The starting design was a 123-residue nanobody, modelled with all three CDR loops against a mostly helical site on a transposase IS204/IS1001/IS1096/IS1165 DDE domain-containing protein from Bacteroidota. All structures and binding effects described here were computed, not measured in a laboratory.

Target sequence: MIAGTKADTVIAVIEKIALKQRNLVEEITLDMAGNMNLIAKKCFPNATRVTDRFHVQKLATEALQEIRIKYRWEAIDQENNAIEKAKKSKSNFESQILSNGDTLKQLLARSRYFLYKNKSRWTQNQTQRSSLLFELYPDILKAYDLTQDLRTIFEKKN

Starting nanobody: QVQLQESGGGLVQAGGSLRLSCTASGRTFIILWMGWFRQAPGKDREFVAAIDWNGGRTDNAGSVKGRFTISRDNAKNTVYLQMNSLKPEDTAVYYCAAKRGYSPDLRNGDWYWGQGTQVTVSS

Here is the predicted structure of the unmutated complex.
């Protein structure tokens, strides 16, 4: 994207390419800026504008993170209740830990960033953590798969 | 997968007490709730009590509230059902149950089941 450039200047550059070749473009990806819509209409009249796909992708990813955050608060409440019960009975609280060393609340907190990534970009620790997260929280797995399916659809050419 | 082993059933007089135990083995890290169901002859299996991963939360059926207490020992992956003030209508096969992963509805959905232990309360 050419930042700070007026639409007319960008149109002039693109119009140096013959219209017959520009008409072969079937899709064009835009940000939300109005000047990019003008450029796409003028320069690629046959292309389908796809600005809505980025908005849909963002909404799907935000919904995934909202599910994770809700479950993290529930895990925090679960642990706090167990700590309170241990104090009342004058016993020691011991949090259960997963095979990777996380508690449930730590698993959910430490999963924030890798859920934005395709699984091919995960480190070994993130791969281990995601396996535990998805087995314990199938709704998170379902939402993550949807975000990745959408990414594949939106990145597909023709 | 997950295996559940119950113990502690038997015959007891009305007003008496029993303590049931259930130990989980296998892929136990996926179990966020453990509990007990019971089935009397000719009736559907019904929820009795459940306890969460760390023991912080419990849920009890209204019919056993105040008489039955569920607890757990996390180090042993074991849950206990302390049954006090037993009545003849508590006679049933009691099944240990474990719920895989997170689920908002404890009374429905998929549970792993034990083989059951008979509790008989005589008058």
């Amino acid at each position: 994207m050419i930042a700070g450039t007026k639409a007319d200047t960008v149109i002039a550059v693109i119009e140096k390419i013959a219209l017959k070749q520009r008409n072969l473009v079937e899709e064009i990806t835009l940000d939300m800026a109005g000047n990019m819509n003008l450029i796409a209409k003028k320069c690629f009249p046959n292309a389908t504008r796809v600005t809505d796909r980025f908005h849909v992708q963002k909404l799907a990813t935000e919904a995934l993170q909202e599910i994770r955050i809700k479950y993290r608060w529930e895990a925090i409440d679960q642990e706090n209740n167990a700590i309170e019960k241990a104090k009342k009975s004058k016993s020691n609280f011991e949090s259960q830990i997963l095979s990777n060393g996380d508690t449930l609340k730590q698993l959910l907190a430490r999963s924030r960033y890798f859920l934005y990534k395709n699984k091919s970009r995960w480190t070994q620790n993130q791969t281990q953590r995601s396996s535990l997260l998805f087995e314990l929280y199938p709704d998170i797995l379902k939402a993550y798969d949807l975000t990745q399916d959408l990414r594949t659809i939106f990145e597909k050419k023709n | 997968q997950v295996q559940l082993q119950e113990s502690g059933g038997g015959l007891v007089q009305a007003g008496g007490s029993l303590r049931l135990s259930c130990t989980a083995s296998g892929r136990t890290f996926i179990i966020l709730w453990m509990g007990w169901f019971r089935q009397a002859p000719g009736k559907d299996r019904e929820f009795v009590a459940a306890i969460d991963w760390n023991g912080g939360r419990t849920d009890n059926a209204g019919s056993v509230k105040g008489r039955f207490t569920i607890s757990r020992d996390n180090a042993k992956n074991t849950v206990y059902l302390q049954m006090n003030s037993l009545k003849p209508e508590d006679t049933a096969v009691y099944y240990c149950a474990a719920k895989r992963g997170y689920s908002p509805d404890l009374r429905n959905g998929d549970w792993y089941w034990g083989q059951g232990t008979q509790v008989t309360v005589s008058s």

Numbering runs sequentially along each chain, without an antibody scheme. The nanobody's CDR1 lay against the target's Leu98, Leu104, Leu132 and Leu136, and both CDR1 and CDR3 formed salt bridges to the target's Glu135. CDR2 reached the target's Gln78, Lys85 and Gln96, while CDR3 also met its Tyr71, Glu74 and Tyr137.

The first design carried I30Y+N54S+R57W. In CDR1, Ile30 had packed against the target's Glu135. In CDR2, Asn54 had contacted the target's Phe93 and hydrogen-bonded to its Gln96 backbone, while Arg57 only grazed the surface. Predicted affinity was far lower, and no reliable pose emerged. Two new aromatic rings may have crowded the interface, but no single mutation could be blamed.

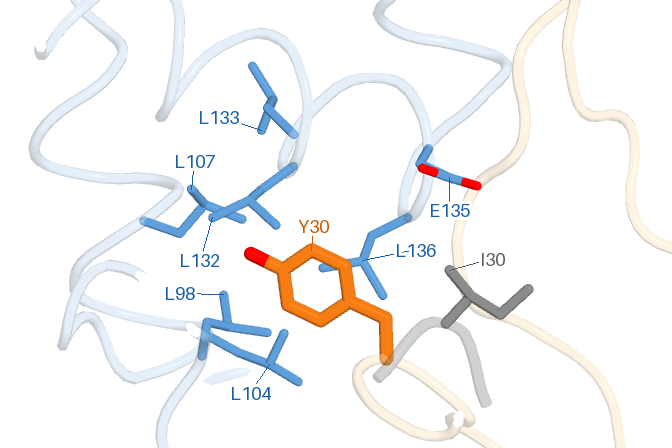
I30Y overlaid on the earlier pose near the target's Leu98, Glu135 and Leu136, with the old side chain gray, the new one orange and target residues blue. In every panel, a dashed line is a polar contact in that particular model; the text goes by what most predictions agree on, which may be fewer bonds.

I30L+G56L+G101D altered Ile30 again, along with CDR2's Gly56, whose backbone hydrogen-bonded to the target's Lys85, and CDR3's Gly101, which brushed the target's Glu135 and Leu136. Computed binding fell sharply, leaving the pose uncertain. Replacing glycines can strain loops, and the aspartate may have repelled Glu135.

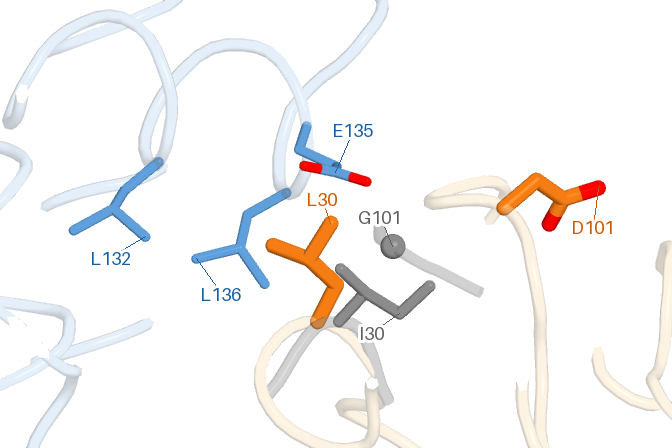
I30L and G101D overlaid on the earlier pose, beside the target's Leu132, Glu135 and Leu136.

R27I replaced the CDR1 arginine that formed a salt bridge with the target's Glu135. The design was predicted to bind more weakly and could not be placed with confidence. Isoleucine offers neither charge nor side-chain hydrogen bonds, which probably suited this acidic spot poorly.

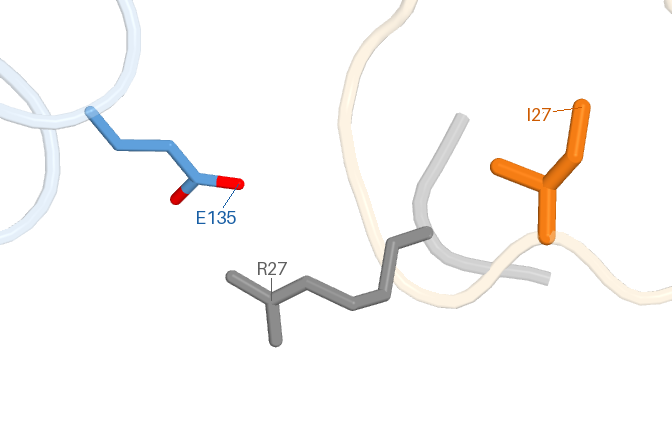
R27I beside the target's Glu135.

F29W enlarged a CDR1 ring that rested on the target's Leu98, Leu132 and Glu135. Predicted affinity was higher, and this became the working design. Tryptophan kept those contacts and reached the target's Leu136, probably covering more hydrophobic surface with the loop in this arrangement.

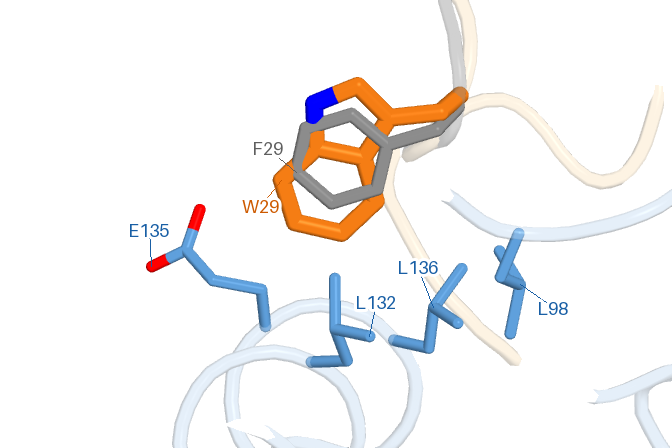
F29W among the target's Leu98, Leu132, Glu135 and Leu136.

W53F+G55A+G56S changed CDR2. Trp53 had hydrogen-bonded to the target's Gln96 and packed against it, Leu98 and Leu104; both glycine backbones had bonded to the target's Lys85. The combination was predicted to be very damaging, with no dependable pose. Phenylalanine lacks the indole NH, and the turn may have needed glycine's flexibility.

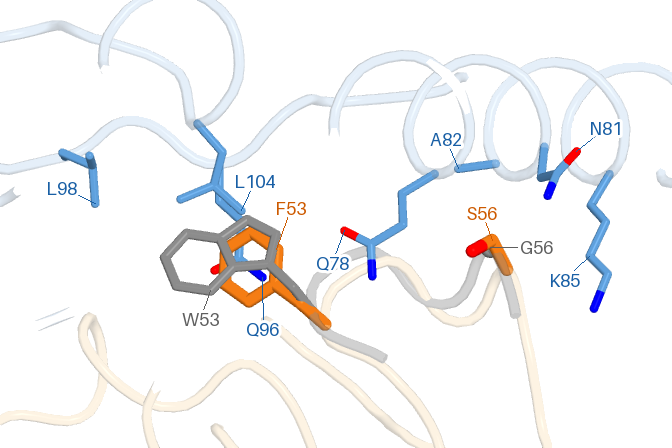
W53F and G56S near the target's Lys85, Gln96, Leu98 and Leu104.

W33Y changed a CDR1 residue that made no consistent target contact. The design was predicted to bind far more weakly, and its placement was unreliable. The contacts did not explain this, though the tryptophan may have supported neighboring loops.

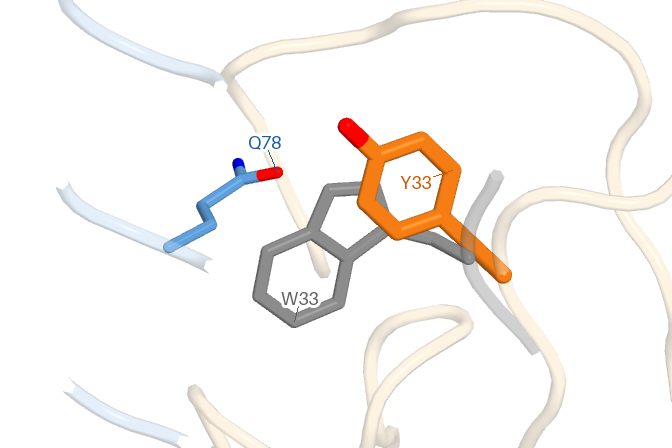
W33Y near the target's Gln78.

L32V+W53Y+N54S shortened CDR1's Leu32, which sat against the target's Leu104 and Leu136. It also replaced Trp53, with its Gln96 bond and leucine contacts, and Asn54, which touched the target's Gln78, Phe93 and Gln96 backbone. Computed binding dropped steeply, without a credible pose. Smaller side chains at all three positions may have left gaps.

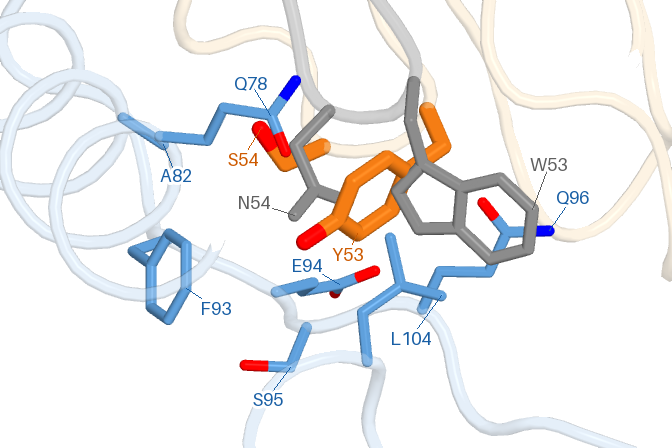
W53Y and N54S near the target's Gln78, Phe93, Gln96 and Leu104.

I30P put proline in place of the isoleucine lying against the target's Glu135. It was predicted to impair binding. Proline met the target's Leu98 and Leu136, and the binder's Arg100 packed against Glu135. However, the binder's Arg27 lost its salt bridge, and its Trp29 left the target's Leu132 and Leu136. The stiffened loop apparently accommodated tryptophan poorly.

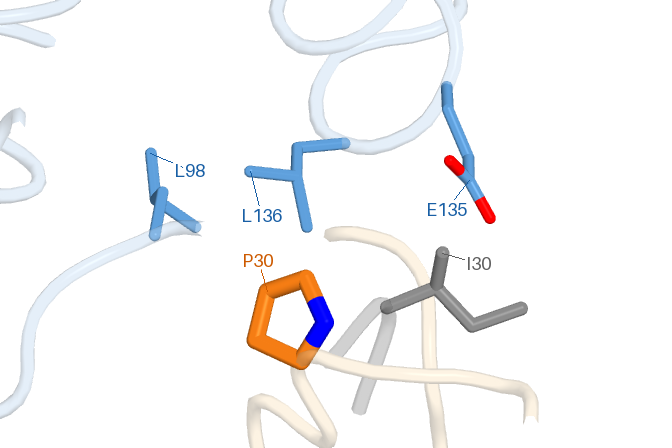
I30P with the target's Leu98, Glu135 and Leu136.

I30M+G101E+Y102N changed Ile30 and Gly101, both beside the target's Glu135, plus CDR3's Tyr102. That tyrosine packed against the target's Tyr71, Glu74 and Tyr137, and hydrogen-bonded to Glu74 and, backbone to backbone, to Leu136. Predicted affinity was much lower and the pose unresolved. Losing the ring and adding negative charge near Glu135 were both plausible causes.

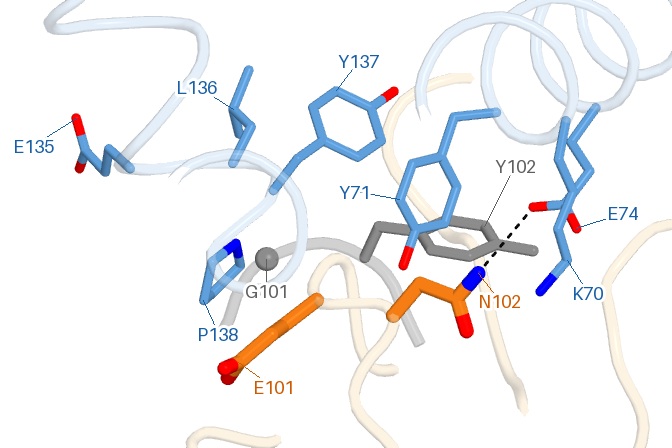
G101E and Y102N near the target's Tyr71, Glu74, Glu135 and Tyr137.

I30L+R57S+Y102W replaced the same isoleucine and tyrosine, together with Arg57, which skimmed the target's Asn81 and Lys85. This set was predicted to impair binding severely and gave no trustworthy pose. Tryptophan is aromatic but bulkier and lacks tyrosine's hydroxyl, so it may have fitted poorly, although its effect was not isolated.

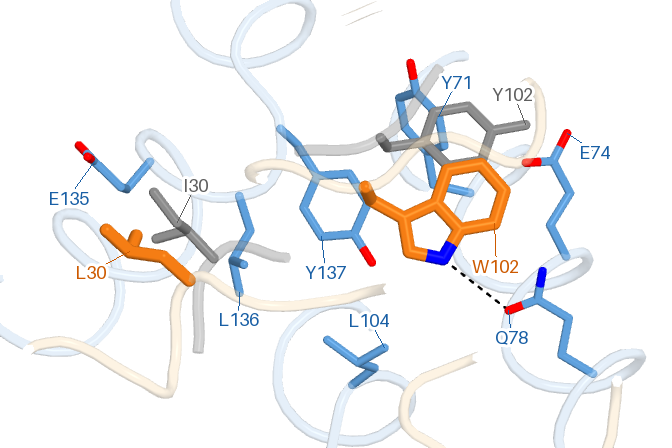
I30L and Y102W near the target's Tyr71, Glu74, Glu135 and Tyr137.

W29V+I30P+D52S changed Trp29 on the target's leucine patch, Ile30 against its Glu135, and CDR2's Asp52 against its Gln78. Computed binding went up, making this the working design. Val29 packed against the target's Glu135 and Leu136, Pro30 met Leu98, and Ser52 hardly reached Gln78. The binder's Trp53 gained the target's Ile97 and its Gly56 bonded to Asn81, while packing against Phe93, Gln96 and Glu74 diminished. Since proline alone had been unfavorable, it probably needed the smaller neighbor, the serine, or both.

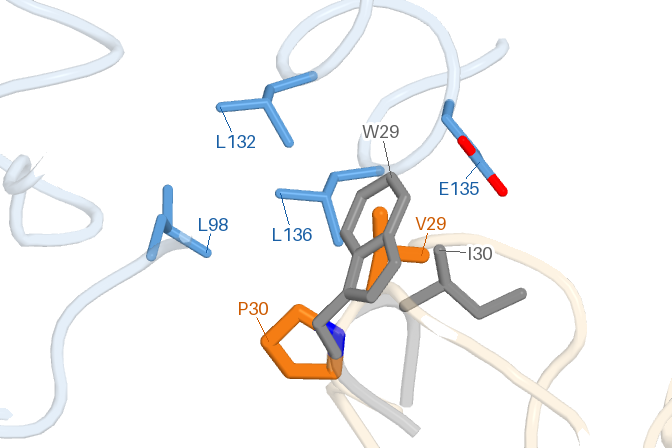
W29V and I30P against the target's Leu98, Leu132, Glu135 and Leu136.

P30L+N54I+T58R replaced Pro30 on the target's Leu98, Asn54 against its Gln78 and Ala82, and CDR2's Thr58, which barely reached its Lys85. The design was predicted to bind much more weakly, with no convincing pose. A reshaped CDR1, a less polar CDR2 or repulsion between arginine and Lys85 could each have contributed.

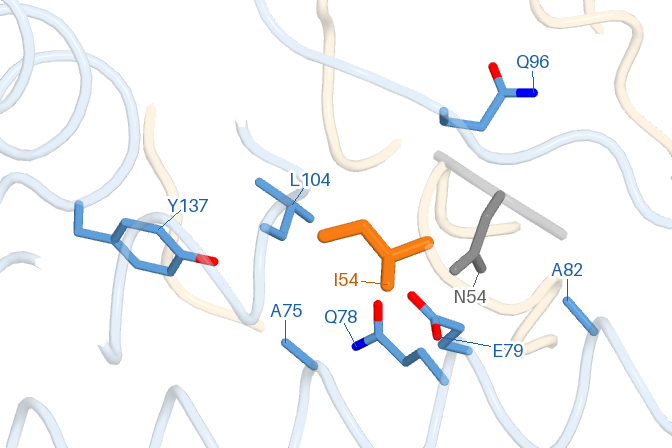
N54I overlaid on the earlier pose, near the target's Gln78, Ala82 and Gln96.

V29F restored the original ring where valine touched the target's Glu135 and Leu136. Predicted affinity fell greatly. Phenylalanine only grazed Glu135, and the binder's Leu32 lost contact with the target's Tyr137, although its Pro30 gained Leu136 and its Arg100 a salt bridge to Glu135. Aromatics had fitted here beside Ile30, but the proline-containing loop seemed unable to seat them well.

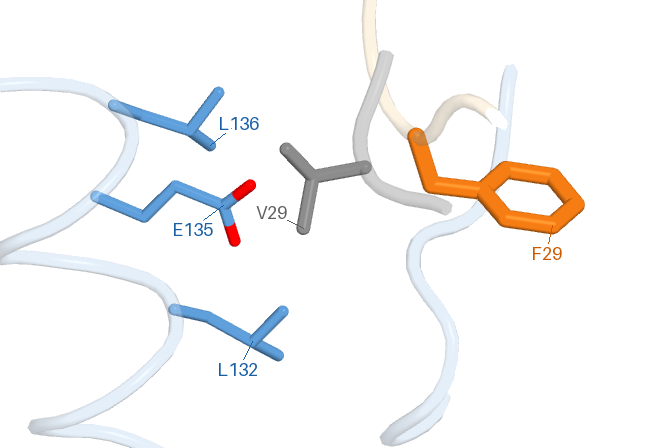
V29F near the target's Leu132, Glu135 and Leu136.

W33Y was tried again, with Trp33 now lightly touching the target's Gln78. It was predicted to be advantageous and joined the working design. Tyrosine hydrogen-bonded to Gln78, which the binder's Asn54 no longer packed against, and the binder's Pro104 met the target's Tyr71. The intervening mutations at positions 29, 30 and 52 may have positioned the hydroxyl for a bond unavailable earlier.

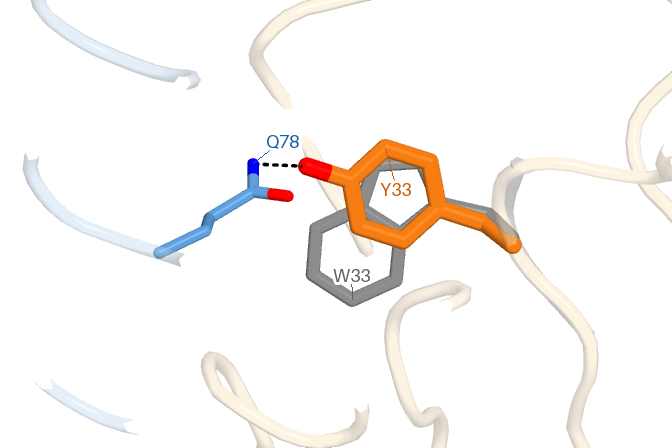
W33Y with the target's Gln78.

P30L, by itself, replaced the proline resting on the target's Leu98. Computed binding went down. Leucine moved onto the target's Glu135 and Leu136, the binder's Val29 lost both, and its Trp53 lost the target's Ile97. The larger side chain seemed to displace its neighbor instead of adding coverage.

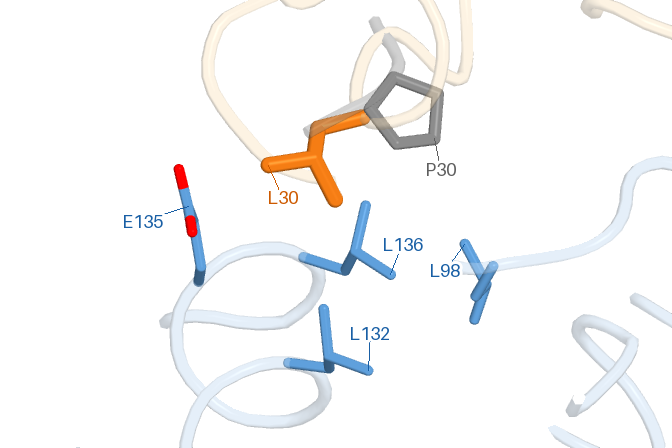
P30L among the target's Leu98, Leu132, Glu135 and Leu136.

R57H replaced an arginine that now packed against the target's Gln78. It was predicted to improve binding and was carried into the working design. Histidine kept that contact, and the binder's Tyr102 regained packing against the target's Glu74, though its Arg27 lost the Glu135 salt bridge and its Pro104 left Tyr71. These trades did not clearly explain the gain; a compact, mostly neutral ring may have suited a spot near the target's Lys85.

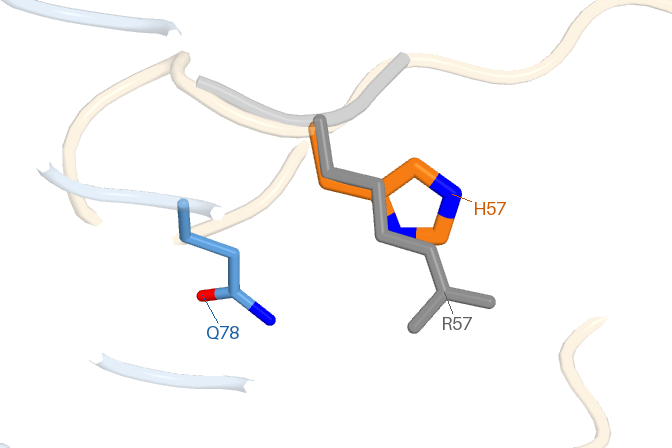
R57H beside the target's Gln78.

L32W enlarged the leucine nestled against the target's Leu104 and Leu136. It was predicted to be highly damaging, and no reliable pose was found. The indole was probably too large for the space.

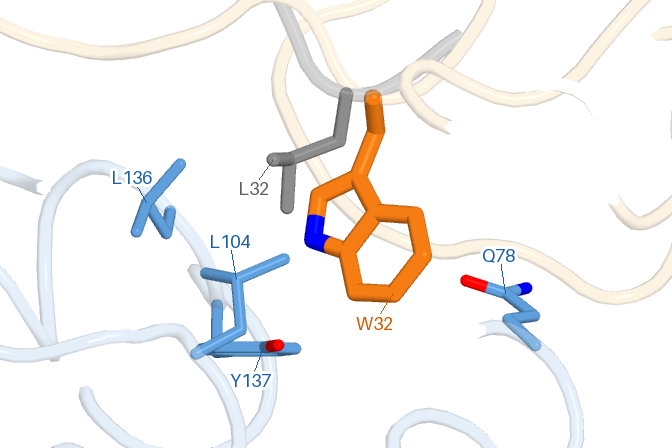
L32W near the target's Gln78, Leu104, Leu136 and Tyr137.

The best design therefore differed from the start by F29V+I30P+W33Y+D52S+R57H. It was predicted to bind far more tightly, with a confidently modelled interface.

Final nanobody: QVQLQESGGGLVQAGGSLRLSCTASGRTVPILYMGWFRQAPGKDREFVAAISWNGGHTDNAGSVKGRFTISRDNAKNTVYLQMNSLKPEDTAVYYCAAKRGYSPDLRNGDWYWGQGTQVTVSS

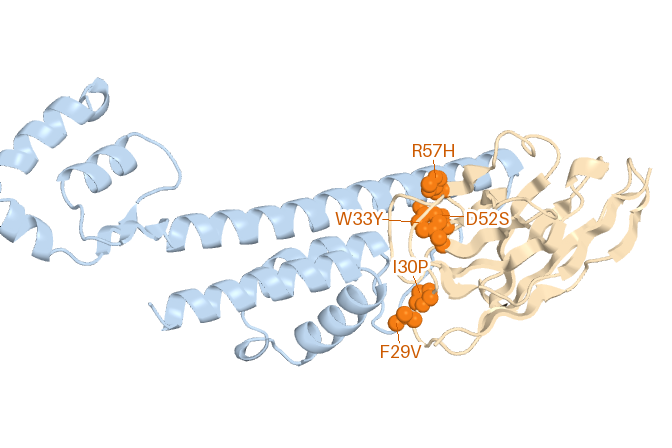
The final complex, with the target pale blue, the binder pale orange and side chains that differ from the start as orange spheres.

The predictions favored a binder that covered the target's Leu98, Leu104 and Leu136 with closely fitted hydrophobic side chains: valine at 29 paired with proline at 30, leucine at 32 and tryptophan at 53. Around this patch they favored polar partners. The binder's Arg27 bonded to the target's Glu135 backbone, its Tyr33 and His57 met Gln78, and its Asn54 and framework Asn74 met Gln96. Its Gly55 and Gly56 offered backbone bonds to the target's Lys85 and Asn81, and its Tyr102 supplied a ring and hydroxyl for the surface around Tyr71, Glu74 and Tyr137.

The predictions argued against isoleucine at binder position 27, tryptophan at 32, an aromatic at 29 beside Pro30, and leucine at 30 beside Val29. Replacing Trp53, Asn54, the CDR2 glycines or Tyr102, or putting an acid at 101, also looked unfavorable, though only in combinations. Pro30 and Tyr33 were favored only in the set that included Val29 and Ser52, so neither should be expected to help in isolation.